Mutating a nanobody against an IrrE N-terminal-like protein

The target, an IrrE N-terminal-like domain-containing protein from Secundilactobacillus (possibly just one domain of it): MNDYLEAMLNFAFDHNISCQLTNVLSIHTPSGAYPQERRLVINTSWYKPNQLPFIAAHEISHILHEDDGILYFHTDSTRSIEGSADRAAVALLVDEYHKRNDEIPNYVNFMRDFEIPASLEDVVKKELRNQYM

The starting binder, a 119-residue nanobody: QVKLEESGGGLVQAGRSLRLSCAASEHAFSSNIMGWFRQAPGKERESVAVIVVIFDRTSYADSVKGRFTISRDNAKKTLYLQMNSLKPEDTAVYYCAAQIGYRPNDLSWGQGTQVTVSS

Predicted starting complex, target first:
């Protein structure tokens, strides 16, 4: 799991995104992005540590999409910019997973292992098919 | 140069208030993450109140939420901790810190100021 977080941080670095990791925030303080400054902050004390690679991918996607304002990680967002960031985050994770694993994973296990919100089930299924085809 | 100097500590009766100040150098005050930490005798240093500047967002330890308030004065380059309804268990050395680097534990610390809350 930490290997996937590091892969997301390396991806951010390669795209001129400033990532600050901190462990001094509460376990429920969400990570966030400020796309206008290409900066993100990852709370490594987050209460779902296995979710950190997805969170990082999500915040990176807000920056690459140039979304407006300050954006915080939310587990059940219905806003269109959050949906776009969620889909892109899944794509980043699946790409990294594929580099390390030749066989397509069971989507239920994949979502459980990265603590991906259940609302993204169809997105995960589609992305796994797209990348493994 | 990174400098952080705490002041305002002392002996105070339970139920009363104190305000701690942290005078910061320009470099320290430009940090994105600044906060107050405390260490009671025989315990590990713990986070009390932290601000993430680019998000204008604060994070508080559960034990102080509703009683303590962190704030900044940009003109004076000073970080504050307003401590209300003080309890004996708040007795500790209080530290100001700024996260200078991009990784956890890249913190610069002040010298600390003693707060003692009597019953």
């Amino acid at each position: 799991m930490n290997d996937y977080l590091e892969a997301m941080l390396n991806f951010a670095f390669d795209h001129n995104i400033s990532c600050q990791l901190t462990n001094v925030l509460s376990i429920h303080t969400p990570s966030g992005a400020y796309p206008q400054e290409r900066r993100l902050v990852i709370n490594t004390s987050w209460y779902k540590p296995n979710q950190l690679p997805f969170i990082a991918a999500h915040e990176i996607s807000h920056i690459l999409h140039e979304d407006d304002g300050i954006l915080y990680f939310h587990t059940d967002s219905t806003r269109s910019i959050e949906g776009s960031a969620d889909r892109a985050a899944v794509a980043l994770l699946v790409d990294e997973y594929h580099k390390r694993n030749d066989e397509i994973p069971n989507y239920v296990n994949f979502m459980r292992d990265f603590e991906i919100p259940a609302s993204l089930e169809d997105v995960v299924k589609k992305e796994l098919r797209n990348q493994y085809m | 140069q990174v400098k952080l100097e705490e002041s305002g500590g002392g002996l105070v009766q339970a139920g009363r208030s104190l305000r701690l100040s942290c005078a910061a150098s320009e470099h320290a005050f430009s940090s994105n993450i600044m906060g107050w930490f405390r260490q009671a005798p025989g315990k590990e240093r713990e986070s009390v109140a932290v601000i993430v500047v680019i998000f204008d967002r604060t994070s508080y330890a559960d034990s102080v939420k509703g009683r303590f308030t962190i704030s900044r004065d940009n003109a004076k380059k000073t970080l504050y901790l307003q401590m209300n309804s003080l309890k004996p268990e708040d007795t500790a050395v209080y530290y100001c810190a700024a996260q200078i680097g991009y990784r956890p534990n890249d913190l610069s610390w002040g010298q600390g100021t003693q707060v003692t809350v009597s019953s």

Residues are numbered sequentially along each chain, not by an antibody scheme. The site centres on the target's strand from Ser18 to Thr22 and the loop that follows, including Val24, Leu25 and Thr29. The nanobody's CDR3 lies along the strand, CDR1 meets the target's Gln20 and Thr22, and framework residues touch its Val24. CDR2 reaches a neighbouring patch formed by the target's Gly32, Ala33, Val41, Ile70 and Tyr72.

All structures here are predictions, and every effect on binding is judged from how the modelled interface scores, not from experiment. Each variant adds one mutation to the reference, the best design so far, which is initially the starting binder.

1. What does N32Y do in CDR1? The modelled interface deteriorates sharply. The binder's Asn32 hydrogen-bonds to the target's Gln20, whereas tyrosine gives up that bond and lies against the target's Arg39. The binder's Arg57 also picks up the target's Thr29. A large ring seems a poor substitute for a short amide within reach of a polar partner, and Asn32 stays.

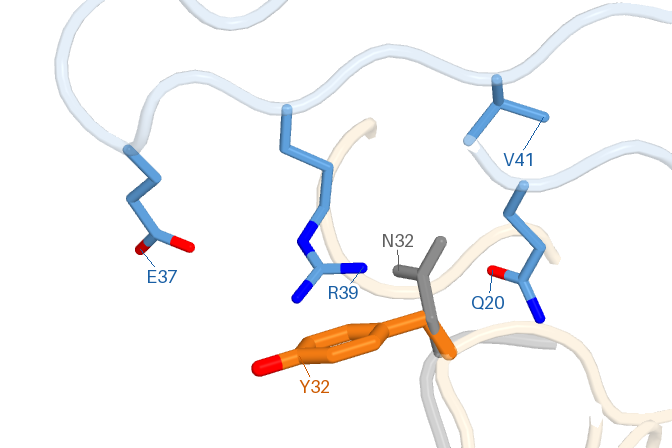
N32Y beside the target's Gln20, Glu37, Arg39 and Val41, with the old side chain gray, the new one orange and target residues blue. These views use one predicted model apiece and draw its polar contacts as dashes; the discussion ignores those that don't recur across predictions.

2. How does R103Y, in CDR3, compare with the reference? It ranks about the same. The binder's Arg103 forms a salt bridge with the target's Glu6, while tyrosine only grazes the target's Met1 and Leu21. The ion pair apparently contributes little, as often happens when water competes for both charges. The reference is unchanged.

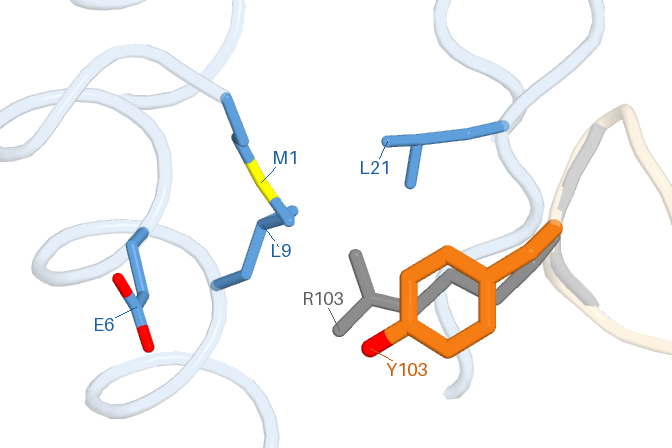
R103Y with the target's Met1, Glu6, Leu9 and Leu21.

3. What follows from I33Q in CDR1? This variant is far inferior by the score. The binder's Ile33 rests against the target's Gln20 and Thr22, but with glutamine the complex cannot be placed reliably, so no new contacts can be read. Polar residues have nonpolar carbons too, and a branched hydrocarbon probably covers these better than a flexible amide does. Ile33 is kept.

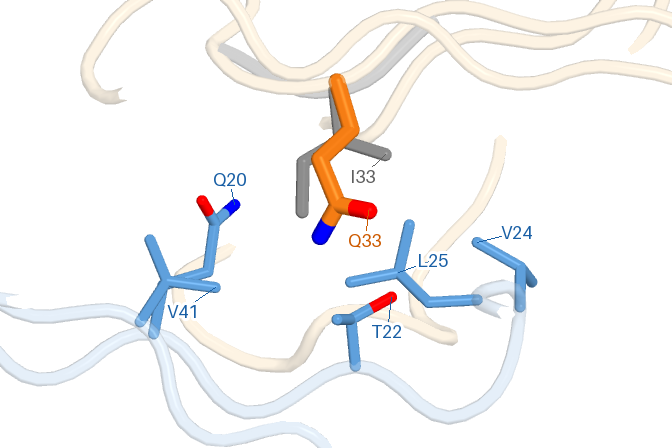
I33Q, laid onto the earlier design's pose, with the target's Gln20, Thr22, Val24, Leu25 and Val41.

4. Does P104L in CDR3 alter the ranking? Not appreciably. Leucine covers the same target residues as proline: Leu21, Thr22 and Asn23. Nearby, the binder's Tyr102 reaches the target's Cys19 and the binder's Leu107 reaches its Val24, to no net benefit. Proline's rigid ring appears dispensable, but the reference retains it.

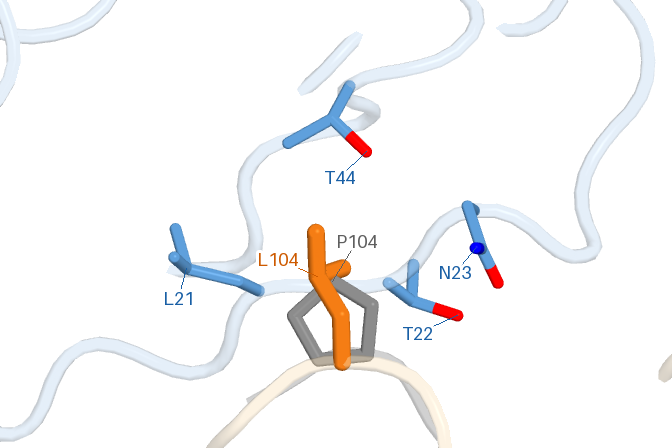
P104L with the target's Leu21, Thr22, Asn23 and Thr44.

5. What happens when Q99E puts an acid in place of a CDR3 amide? The variant ranks far worse. The binder's Gln99 hydrogen-bonds to the target's Thr22 and to the backbone of its Leu21. Glutamate keeps Thr22 and adds a bond to the target's Gln20, but loses the backbone bond. A carboxylate has no hydrogen to donate to a carbonyl and is costly to bury, which may explain the drop.

Elsewhere, the binder's Tyr102 leaves the target's Gln20, its Phe55 gains the target's Tyr34, and the salt bridge breaks, although variant 2 suggests that this last change matters little. Gln99 stays.

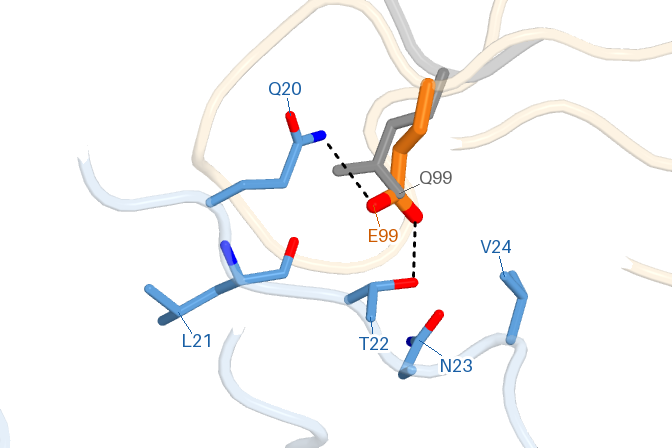
Q99E with the target's Gln20, Leu21, Thr22, Asn23 and Val24.

6. How does CDR1 respond to N32P? The modelled interface deteriorates, though less than with tyrosine. Proline touches the target's Gln20 but cannot hydrogen-bond to it, and a new contact between the binder's Leu107 and the target's Val24 does not compensate. Both replacements for Asn32 lose the same bond, which suggests that it matters, though proline may also constrain the loop. The mutation is dropped.

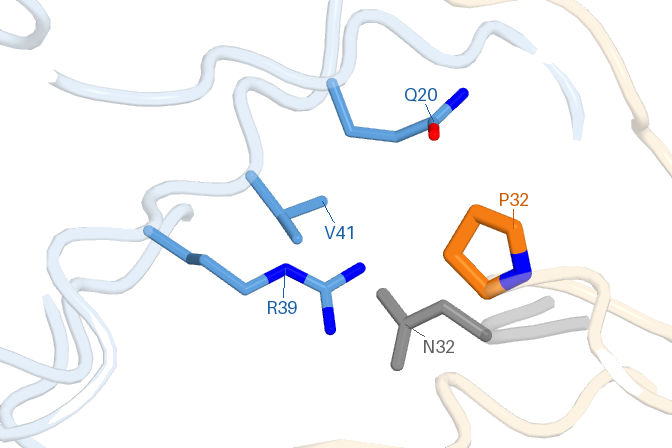
N32P with the target's Gln20, Arg39 and Val41.

7. Where does R103K, which preserves the positive charge, leave the design? Roughly level with the reference. Lysine makes no salt bridge with the target's Glu6 and merely brushes its Leu21, while the binder's Tyr102 gains the target's Cys19. Two different side chains have now given up the ion pair without an evident penalty. Arg103 remains, since neither ranks better.

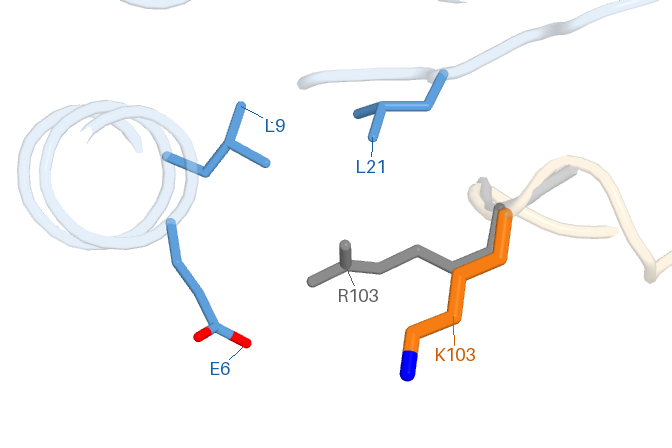
R103K with the target's Glu6, Leu9 and Leu21.

8. What is the effect of F55L in CDR2? The modelled interface improves. Like phenylalanine, leucine nestles against the target's Gly32, Ala33, Val41 and Ile70, and its backbone hydrogen-bonds to the target's Tyr72. It gives up packing against that tyrosine, but the binder's Val52, Arg57 and Leu107 now reach the target's Val41, Thr29 and Val24, respectively.

The last two contacts also arose in variants that ranked worse, so they are unlikely to be the whole explanation. Plausibly, a smaller hydrophobic side chain fits the patch more comfortably and lets CDR2 settle. This variant becomes the reference.

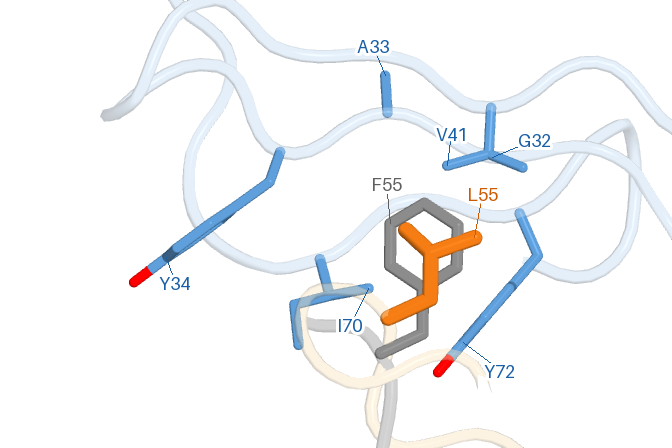
F55L with the target's Gly32, Ala33, Tyr34, Val41, Ile70 and Tyr72.

9. How does Y102L in CDR3 fare against the reference carrying Leu55? The two are comparable by the score. Leucine, like tyrosine, leans on the target's Gln20 and keeps a backbone-to-backbone hydrogen bond with its Leu21. That bond uses no side-chain atoms, which probably explains the tolerance. Tyr102 is retained.

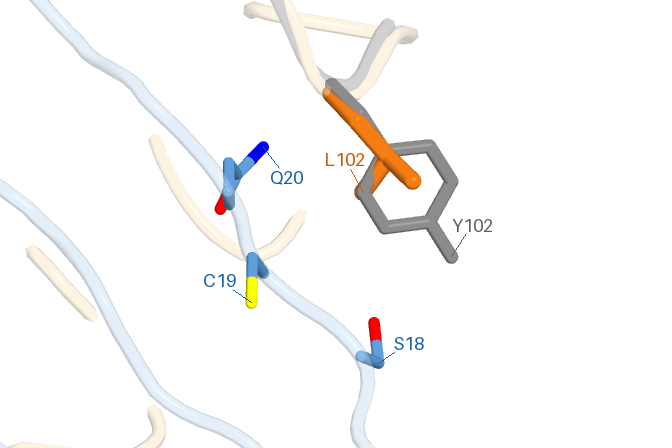
Y102L with the target's Ser18, Cys19 and Gln20.

10. What comes of removing a CDR2 charge with D56T? The ranking hardly moves. Aspartate and threonine both make only glancing contact with the target's Ile70 and Tyr72. Although it directly follows the binder's Leu55, this position seems to lie at the margin of the interface. Asp56 stays.

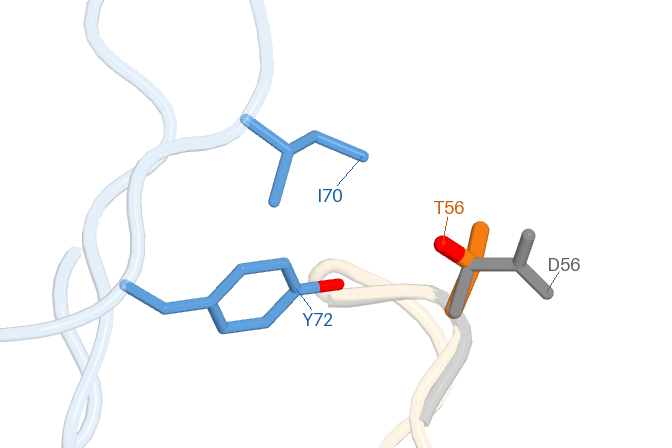
D56T with the target's Ile70 and Tyr72.

11. What does S59F do in CDR2? It leaves the ranking much as it was. The binder's Ser59 hydrogen-bonds to the target's Thr29 and Ser26 backbone, and touches its Leu25 and Thr29. Phenylalanine keeps the packing but loses both bonds.

The rest of CDR2 shifts its contacts too. The binder's Ile54 gains the target's Leu40, its Leu55 trades the target's Ala33 for Tyr72, and its Val52 and Arg57 lose the target's Val41 and Thr29. The larger nonpolar surface may offset these losses. Ser59 is kept.

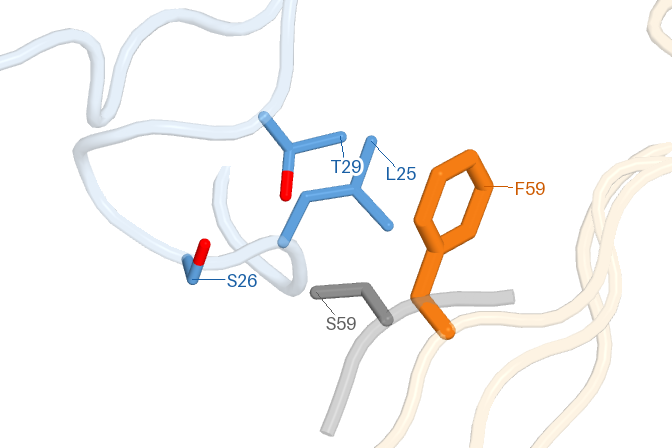
S59F with the target's Leu25, Ser26 and Thr29.

12. How does R57L in CDR2 compare? It is superior by the score. The binder's Arg57 lies against the target's Thr29 and Tyr72 without forming a salt bridge, and leucine touches the same residues, so the contacts alone do not explain the gain. A reasonable inference is that leucine supplies the nonpolar packing without confining a long, flexible, charged side chain. The reference now carries both F55L and R57L.

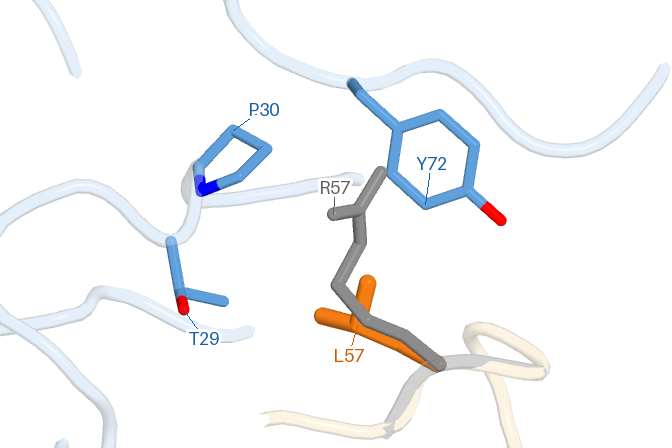
R57L with the target's Thr29, Pro30 and Tyr72.

13. What happens when Y102E brings a negative charge into CDR3? The variant ranks alongside the reference. By now the binder's Tyr102 engages the target only through its backbone bond to Leu21, and glutamate preserves that bond. Unlike at the binder's position 99, the acid displaces no side-chain hydrogen bond and can presumably face water. The mutation is not adopted.

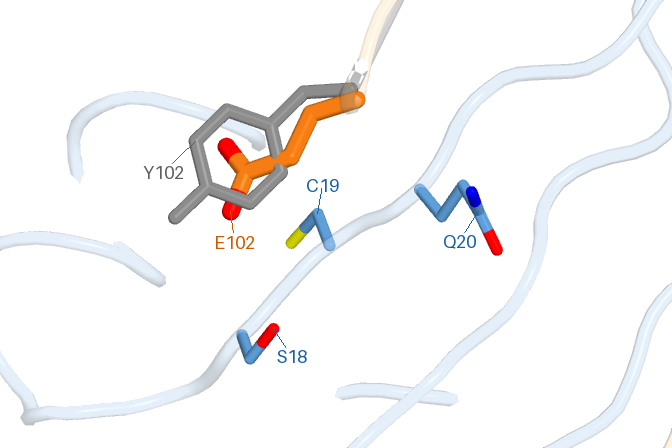
Y102E with the target's Ser18, Cys19 and Gln20.

14. What is the result of L55S in CDR2? The variant ranks far worse. Serine still touches the target's Ile70, hydrogen-bonds to its Tyr72 and now meets its Tyr34, but it abandons the target's Gly32, Ala33 and Val41. The binder's Val52 and Ile54 both lose Val41 as well, and Ile54 exchanges the target's Arg39 for Tyr34 and Glu37.

Smaller is therefore not always better here. With leucine ahead of both phenylalanine and serine, the patch appears to favor a medium-sized hydrophobic group. Leu55 stays.

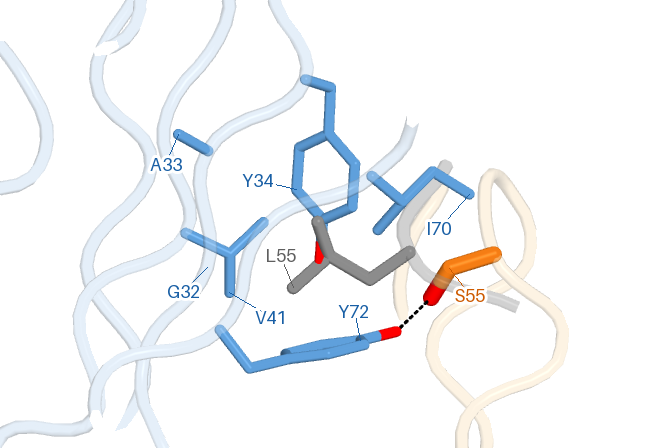
L55S with the target's Gly32, Ala33, Tyr34, Val41, Ile70 and Tyr72.

15. Does L107M in CDR3 make a difference? Next to none, by the score. Leucine and methionine both rest on the target's Val24. They are similar in size and both nonpolar, so either seems adequate to cover it. The reference keeps Leu107.

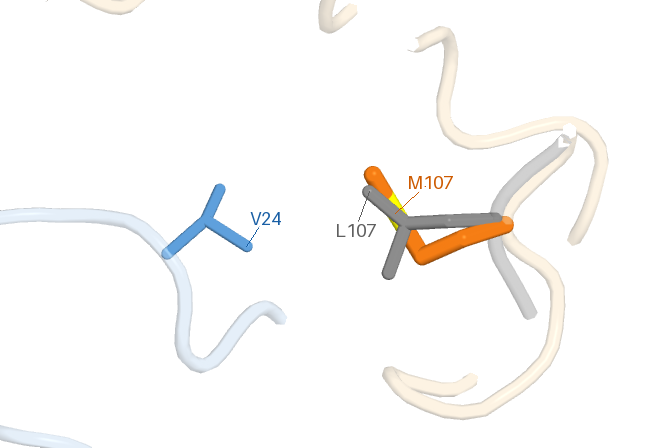
L107M with the target's Val24.

16. What does lengthening a CDR2 acid by D56E do? The modelled interface holds steady. Aspartate only skims the target's Ile70 and Tyr72, whereas glutamate reaches far enough to pack against Ile70. That added contact brings no evident benefit, consistent with the marginal role inferred from variant 10. Asp56 remains.

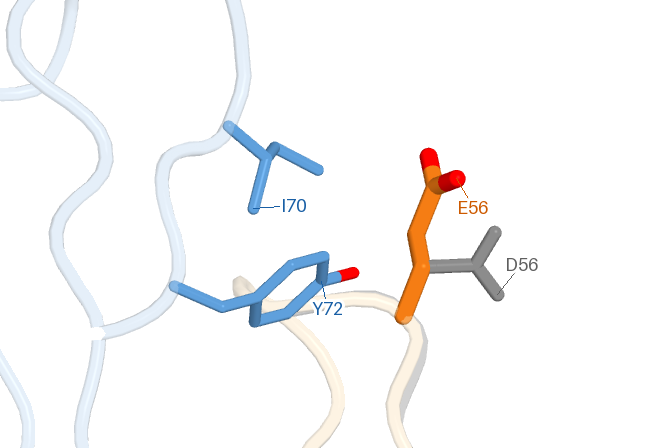
D56E with the target's Ile70 and Tyr72.

17. How does the design respond when Y102F removes a hydroxyl from CDR3? It ranks about the same. Phenylalanine keeps the backbone bond to the target's Leu21 and adds packing on its Gln20. Over in CDR2, the binder's Ile54 trades the target's Val41 for Tyr34 and Glu37. Aliphatic, acidic and aromatic replacements have all been neutral at position 102, pointing to the backbone as the working part. Tyr102 stays.

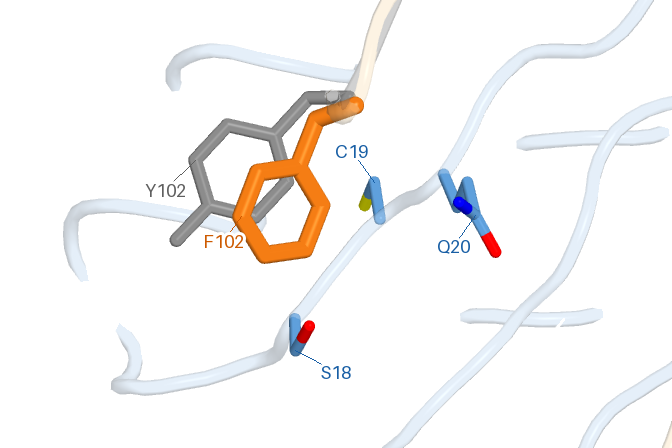
Y102F with the target's Ser18, Cys19 and Gln20.

18. Where does P104I in CDR3 rank? About level with the reference. Isoleucine covers the target's Leu21, Thr22 and Asn23, just as proline and leucine do. The binder's Tyr102 gains the target's Cys19, and its Ile54 makes the same trade as in variant 17, again without net effect. Several nonpolar shapes seem to serve here, and Pro104 is kept.

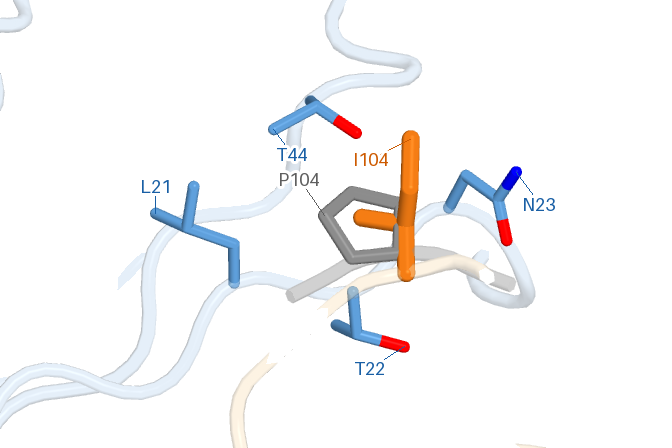
P104I with the target's Leu21, Thr22, Asn23 and Thr44.

The best design overall carries F55L and R57L. It ranks far better than the starting binder, and its interface is predicted with confidence.

Its sequence: QVKLEESGGGLVQAGRSLRLSCAASEHAFSSNIMGWFRQAPGKERESVAVIVVILDLTSYADSVKGRFTISRDNAKKTLYLQMNSLKPEDTAVYYCAAQIGYRPNDLSWGQGTQVTVSS

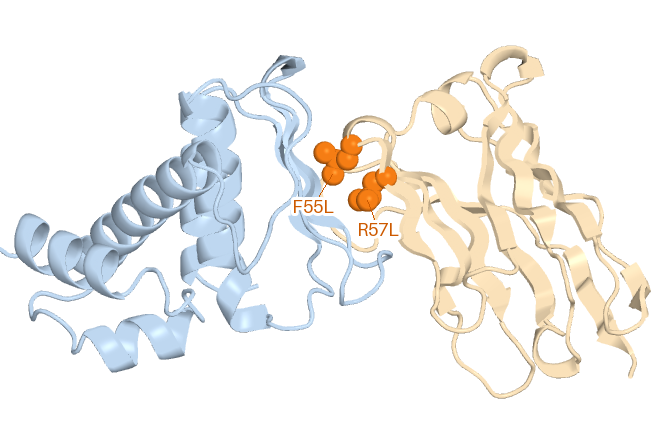
The whole final complex, with the target pale blue, the binder pale orange and the side chains that differ from the start as orange spheres.

What does this target want from a binder? The predictions favor aliphatic packing from CDR2. At binder position 55, that means a medium-sized hydrophobic side chain such as leucine against the target's Gly32, Ala33, Val41 and Ile70. At 57, it means leucine over arginine against the target's Thr29 and Tyr72. Along the target's Gln20 to Thr22 strand, they favor keeping the binder's Asn32 and Gln99 as hydrogen-bonding amides, with Ile33 providing nonpolar cover.

Other binder positions look more permissive. Position 102 bonds through its backbone, 104 and 107 accept the nonpolar alternatives tried, and 59 takes serine or phenylalanine. Neither the charge at 56 nor the salt bridge from 103 appears necessary. The binder's Phe37, Ser47, Val50, Val52, Ile54 and Gly101 also contact the target, but their preferences are untested.

The changes to avoid, as modelled, are tyrosine or proline at binder position 32, glutamine at 33, an acid at 99, and a small polar residue such as serine at 55.